Designing a nanobody against FtsE

An arginine stands out in one loop of FtsE, the cell division ATP-binding protein of Pseudomonadota. It offers a binder both a charged side chain and a backbone available for hydrogen bonding.

Target sequence: MIQFKNVSLKYGTHAALKGVNFQLPRGSFTLLEGHSGAGKSSILRLLATFEQPSSGDILLGKSSIARLNRRERAHYRRSVGYTGMDVQLLQNSTCFDNVALPLRVVGLSESDIQSRVKAALARVGLSHTDRMLPSELSGGQQLRLQIARAVVNRPALVLADEPTAQLDDESAARVVGLLEEFNQAGVTVIVATHEAHRFNRITHRLKLGEGAVLPAPADLTHGGERETGVQTFSKDFLNKAYGA

Starting nanobody: QVQLQESGGGLVQPGGSLRLSCAASGFTLRTYTMSWVRQAPGEGREWVSYILAFDGGTYYADSVKGRFTIARDNVKNTLYLLMDSLKSDDTAVYYCARRVGGWGPWSEDDPDVVWGQGTQVTVSS

In silico complex, binder last:
Amino acid sequence: MIQFKNVSLKYGTHAALKGVNFQLPRGSFTLLEGHSGAGKSSILRLLATFEQPSSGDILLGKSSIARLNRRERAHYRRSVGYTGMDVQLLQNSTCFDNVALPLRVVGLSESDIQSRVKAALARVGLSHTDRMLPSELSGGQQLRLQIARAVVNRPALVLADEPTAQLDDESAARVVGLLEEFNQAGVTVIVATHEAHRFNRITHRLKLGEGAVLPAPADLTHGGERETGVQTFSKDFLNKAYGA
Amino acid sequence: QVQLQESGGGLVQPGGSLRLSCAASGFTLRTYTMSWVRQAPGEGREWVSYILAFDGGTYYADSVKGRFTIARDNVKNTLYLLMDSLKSDDTAVYYCARRVGGWGPWSEDDPDVVWGQGTQVTVSS
């Protein structure tokens, strides 16, 4: 269970989030929707602990992540996979070394690193890229490389900020498929997007405007809690409508 | 020094109960995914249960679901496994394990696992 309890985030006079409240269950696939500046990236940055809330609290289960110290944040982030502008690819390192980095930080042996990085690259369809630089990849391949790096440590939570932006239809579909695979394996997935139509196997939807959660549309709610602004879809409905 | 020390194993009859403890030192238990893994005589290691770092979500192998409960005490920095309705098939050495990665059952390819010395559980009539 992820819970935002009256969370505000301010940058000087600008309020990026204004007393936000919501809950998302473990294993959910959630879209954060809204225009640029609506607060989507701020929610992801808070969940990744790249920011701390100005007020309110953020809970994972019964544990607060709102006020972690530097050492605790470093440990927490090992269980979080993030793709977006806050964690860019190292352009002067190979694809292998980009994916290996989280494993080296935790001190894995080189033989274990080689095995896990090769498996992660294969999973995202990049087996042939070990010695290439990120600049030699297409935009879609670079996004899949970011996904490989984000998941190589087997995170419990995957956060993706605009993962289909700037991608053609085929590349976007591959990225969506990967995120769905992780979610089907039980990983909690949260995507910030303005391209909601690309995502068909979601369990939850949260619409944001000007740093606040907007009410859920009445015509799309199945077993959800409309009063929280979170639109939910039952697992039985999703399995029947979109296939297992 | 990072250390895990298991205790609470023993001999019990089928249908009995045991509580295993794993005292952690040299690190904060809450910040890591923690697992119980067991090894029966002549067999490979088998994951039993794990509890997620921070979140505290609990997961169980199908063979123990409904009978075993994993718990952590963040004040005492101690992991527990409460075992009820024990069967002869539960006979094994039980290990406490600190894991680096977050989600999923323990596997042989998990990186940088810290193991305790193990505690023997024997279920026999």

That arginine is target R154, numbering sequentially along each chain rather than by an antibody scheme. The nanobody's CDR3 loop lies against it, CDR1 meets the target helix bearing E72 and H75, and CDR2 reaches target R26 and L60.

Structures here are computed, and each verdict on binding is a prediction from the modelled interface, not a measurement. Every mutation is in the binder, and each candidate is compared with its parent, the best design so far.

Problem. What happens when W103→D replaces a CDR3 tryptophan with aspartate?

Solution. The mutation is predicted to weaken binding greatly. In the parent, W103 rests against target A156, A185 and G186 and forms a backbone hydrogen bond with target R154. The candidate has no reliable modelled placement, plausibly because a small, charged side chain cannot cover this largely nonpolar patch. Tryptophan stays.

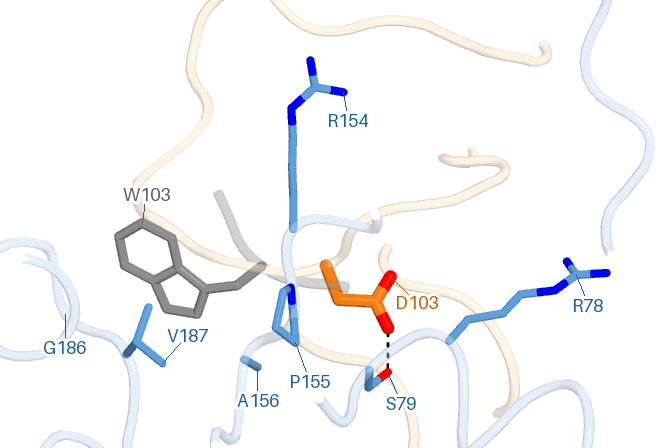
W103→D near target R154, P155 and A156, with the old side chain gray, the new one orange and target residues blue. Throughout, dashed lines are the polar contacts of just the one model drawn; some don't hold up in repeat predictions, and the text doesn't count them.

Problem. How does a candidate with R30→N in CDR1 and V100→H in CDR3 fare?

Solution. It comes out behind in the prediction and is dropped. The parent's R30 forms a salt bridge with target E72, while its V100 touches target V106. Asparagine lacks the charge for the first role, and histidine is bulkier and more polar than valine. Either could matter, but the candidate's pose is uncertain and neither mutation is tested alone.

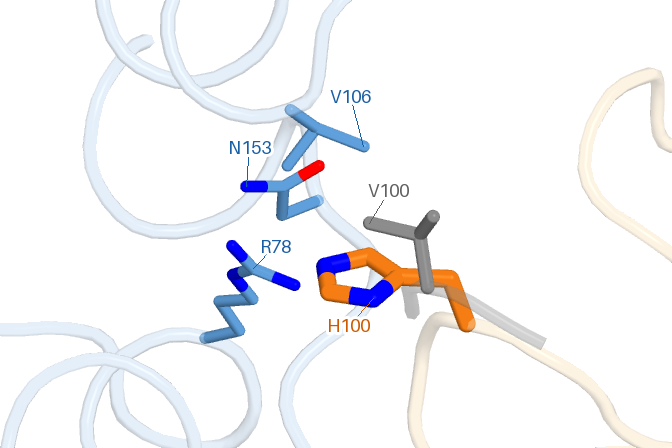
V100→H with target R78, V106 and N153.

Problem. What follows from pairing D55→Y in CDR2 with W103→Q in CDR3?

Solution. The pair is predicted to be strongly deleterious. Binder D55 lies against target R26 and L60 and forms a salt bridge with that arginine. Tyrosine removes the charge, while glutamine gives up the broad ring covering the patch around target A156. No dependable pose emerges, and the two effects cannot be separated. The parent stands.

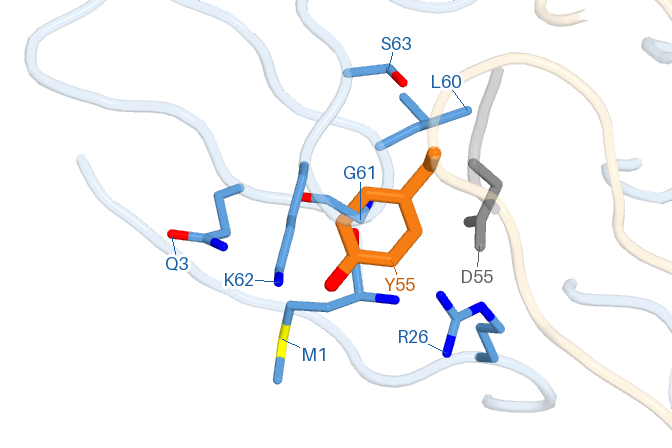
D55→Y, laid onto the parent's pose, with target R26, L60 and S63.

Problem. How does D55→L in CDR2 do on its own?

Solution. This candidate is expected to be a much weaker binder. Leucine is close to aspartate in shape and might suit target L60, but it cannot pair with the charge of target R26. That is the likely cost, though the new contacts cannot be established. Aspartate is retained.

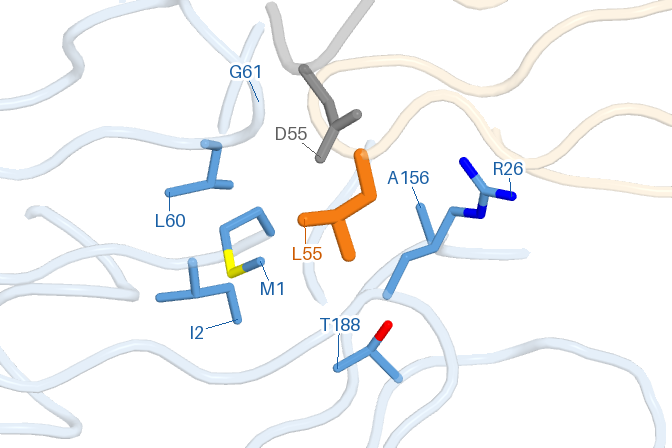
D55→L with target M1, R26 and L60.

Problem. What do G102→A and D109→G, both in CDR3, do together?

Solution. They are predicted to strengthen binding. Binder A102 keeps glycine's backbone hydrogen bond with target R154 and adds contact with target A156. Binder G109 gives up aspartate's salt bridge and hydrogen bond to target R116 and finds no lasting partner.

The nanobody also shifts. Its Y50 and Y59 reach target F233, and Y59 meets target T232. Meanwhile, binder L52 and W103 leave target A156, and W103 loses its backbone pairing with target R154. The added methyl may fill a small gap, or the new glycine may let the loop settle differently; neither can be credited alone. This candidate becomes the parent.

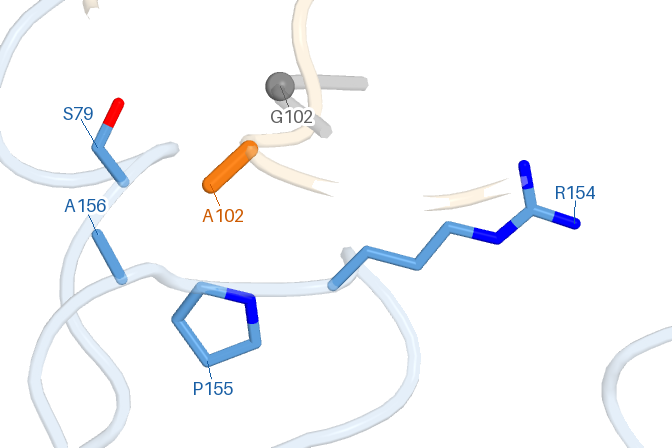
G102→A with target S79, R154, P155 and A156.

Problem. What is the effect of Y50→F, which removes a hydroxyl from CDR2?

Solution. The mutation is predicted to be beneficial. Binder Y50 touches target F233, yet F50 has no consistent target contact, so the gain is probably indirect. In the shifted pose, binder A102 meets target S79, and binder W103 settles against target A156 and G186. Lost are binder Y59's contact with target T232, binder V100's with target R78, and a hydrogen bond from W103 to the target's R154 backbone. Better seating of CDR3 may outweigh these losses. F50 joins A102 and G109 in the new parent.

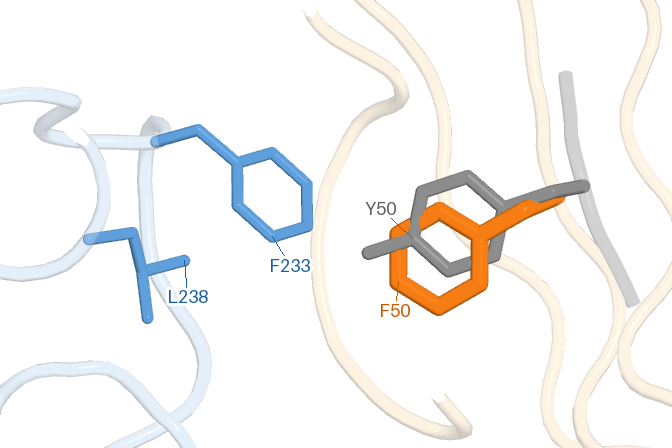
Y50→F with target F233 and L238.

Problem. How does the complex respond to G104→D in CDR3?

Solution. The mutation is predicted to destabilize it severely. Binder G104 has no persistent target contact, and the candidate cannot be placed reliably, so contacts do not explain the result. The loop may need glycine's small size or unusual backbone freedom. Glycine stays.

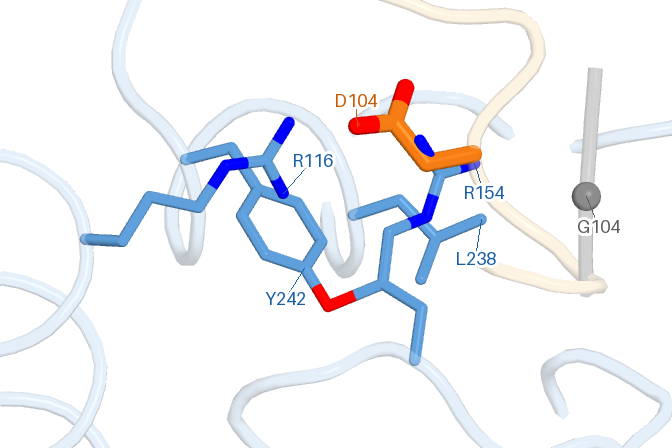
G104→D, laid onto the parent's pose, with target R116, R154, L238 and Y242.

Problem. What does W103→E do in the CDR3 of this parent?

Solution. The candidate comes out far behind in the prediction and is discarded. Here binder W103 spreads over target A156, A185, G186 and V187 and hydrogen bonds to the backbones of target R154 and A185. Glutamate is longer than aspartate but likewise yields no trustworthy pose, suggesting that the patch needs a broad, mostly nonpolar side chain.

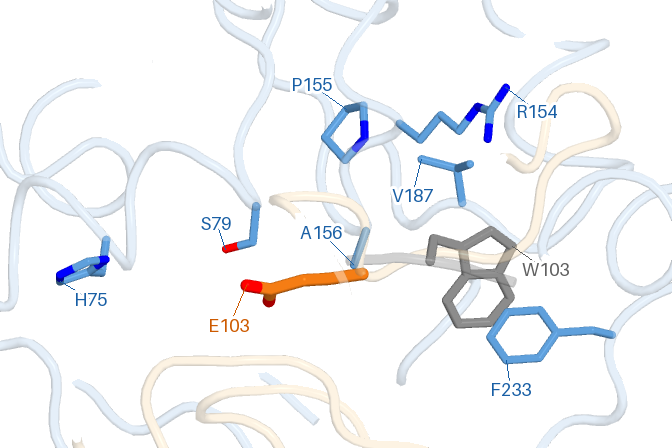
W103→E with target R154, A156 and V187.

Problem. What happens when A102→I enlarges this CDR3 side chain?

Solution. Binding is predicted to weaken sharply. Binder A102 nestles against target S79 and P155. Isoleucine preserves the backbone bond to target R154 but touches target A156 and F233 instead. As the pose moves, binder T31 and F54 lose target H75, although F54 gains target S63 and binder V100 gains target R78. The branched side chain seems too large to fit without displacing the other loops. Alanine is kept.

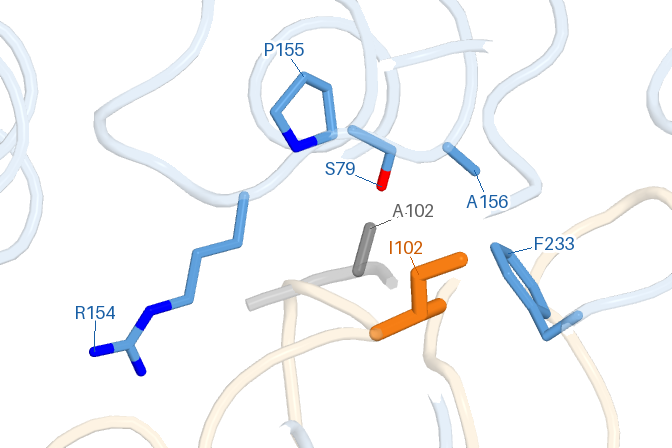
A102→I with target S79, P155, A156 and F233.

Problem. How does a candidate combining T31→L in CDR1 and F54→D in CDR2 compare?

Solution. It is expected to be a far weaker binder, and the parent remains. Binder T31 touches target H75, while binder F54 lies among target L68, H75 and Y76 and makes a backbone hydrogen bond with target S63. Putting a charge in that aromatic ring's place is probably costly, but leucine could also crowd the helix. With the pose unresolved, the cause stays open.

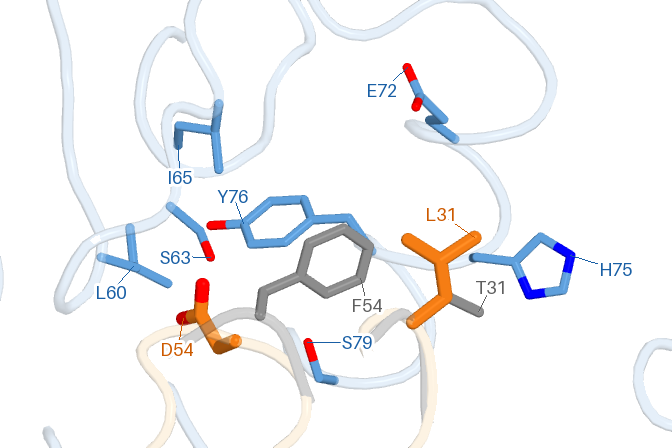
F54→D and T31→L, laid onto the parent's pose, with target S63, H75 and Y76.

Problem. What results from D55→Q, which puts a neutral amide in CDR2?

Solution. The mutation is predicted to be highly deleterious. The parent's D55 hydrogen bonds to the backbone of target M1, besides pairing with target R26 and touching target L60. Glutamine can form hydrogen bonds, yet the candidate finds no convincing placement, which again points to the missing charge. It is set aside.

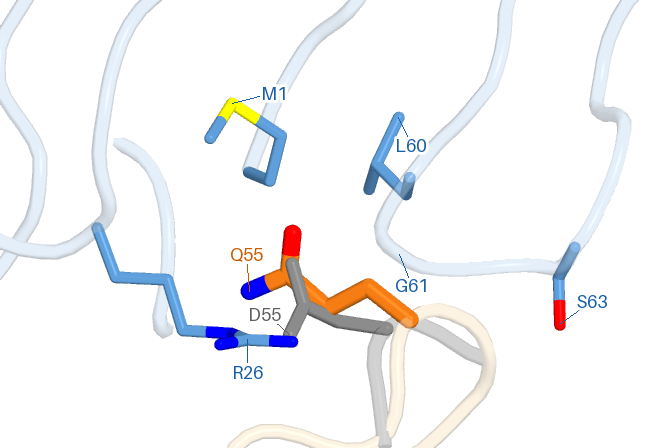
D55→Q, laid onto the parent's pose, with target M1, R26 and L60.

Problem. How does a smaller polar residue, D55→S, fare there?

Solution. This candidate falls far behind in the prediction. Serine still touches target L60 but loses target R26 and M1. The nanobody shifts, separating its A102 from target S79 and its W103 from target A156 and G186. New contacts, from binder V100 to target R78 and from W103 to target R154, apparently do not compensate. Every replacement tried for D55 removes its charge, so the salt bridge probably anchors the pose. D55 stays.

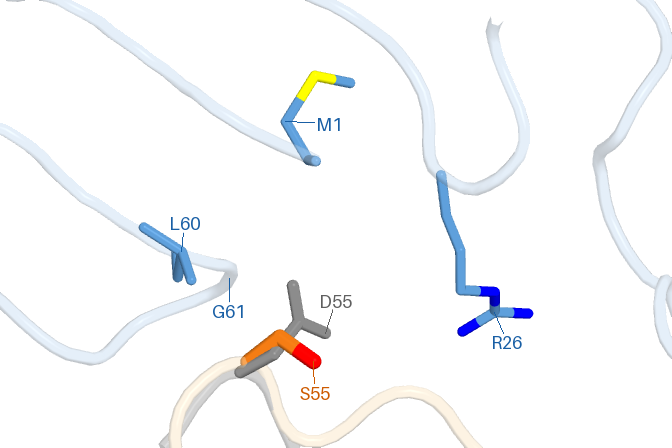
D55→S with target M1, R26, L60 and G61.

Problem. What is the combined effect of A102→N and G104→L in CDR3?

Solution. The pair is predicted to destabilize the complex greatly, and neither mutation is kept. Asparagine adds polar bulk where alanine fits against target S79 and P155, and leucine replaces a glycine with no regular target partner. The pose is uncertain. Crowding on either side of binder W103 would agree with the earlier single mutations, but this candidate cannot show which side matters.

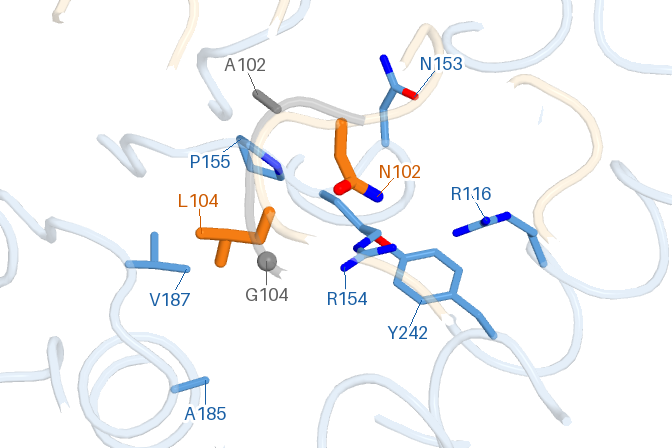
A102→N and G104→L, laid onto the parent's pose, with target R154, P155 and A185.

Problem. What does R99→W, exchanging a CDR3 charge for an aromatic ring, do?

Solution. It is predicted to weaken binding greatly. Binder R99 sits near the like charge of target R154. Tryptophan removes that apparent repulsion but makes no stable target contact, while a shift brings binder W106 against R154. These contacts do not explain the loss; perhaps arginine helps shape CDR3, or tryptophan distorts it. The parent is unchanged.

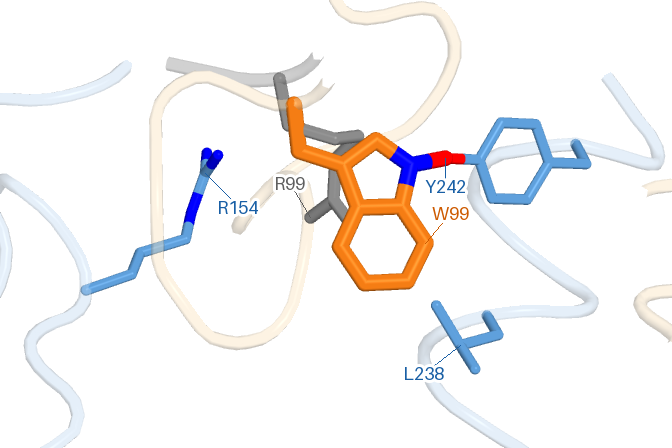
R99→W with target R154, L238 and Y242.

The best design carries Y50→F, G102→A and D109→G. It is expected to be a much stronger binder than the starting nanobody, with moderate confidence in its modelled interface.

Final sequence: QVQLQESGGGLVQPGGSLRLSCAASGFTLRTYTMSWVRQAPGEGREWVSFILAFDGGTYYADSVKGRFTIARDNVKNTLYLLMDSLKSDDTAVYYCARRVGAWGPWSEGDPDVVWGQGTQVTVSS

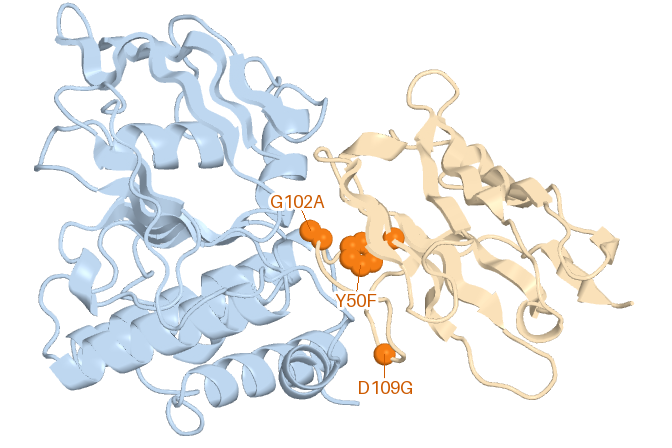
The whole final complex, with the target pale blue, the binder pale orange and the side chains changed from the start as orange spheres.

The predictions favor a binder with a large aromatic residue at 103, covering target A156 and A185 to V187, and an aspartate at 55, facing target R26. They also favor small neighbours for W103: alanine at 102, where the backbone pairs with target R154, and glycine at 104. Phenylalanine is preferred to tyrosine at binder position 50, while glycine at 109 is supported only together with A102.

The modelled interface also uses binder F54 and T31 against target H75, binder V100 against target V106, and salt bridges from binder R30 to target E72 and from binder D110 to target R116 and R154, though none is tested in isolation. The predictions argue against neutralizing binder position 55, putting an acid at 103, adding bulk beyond alanine at 102 or glycine at 104, and trading R99 for tryptophan merely because its charge looks misplaced.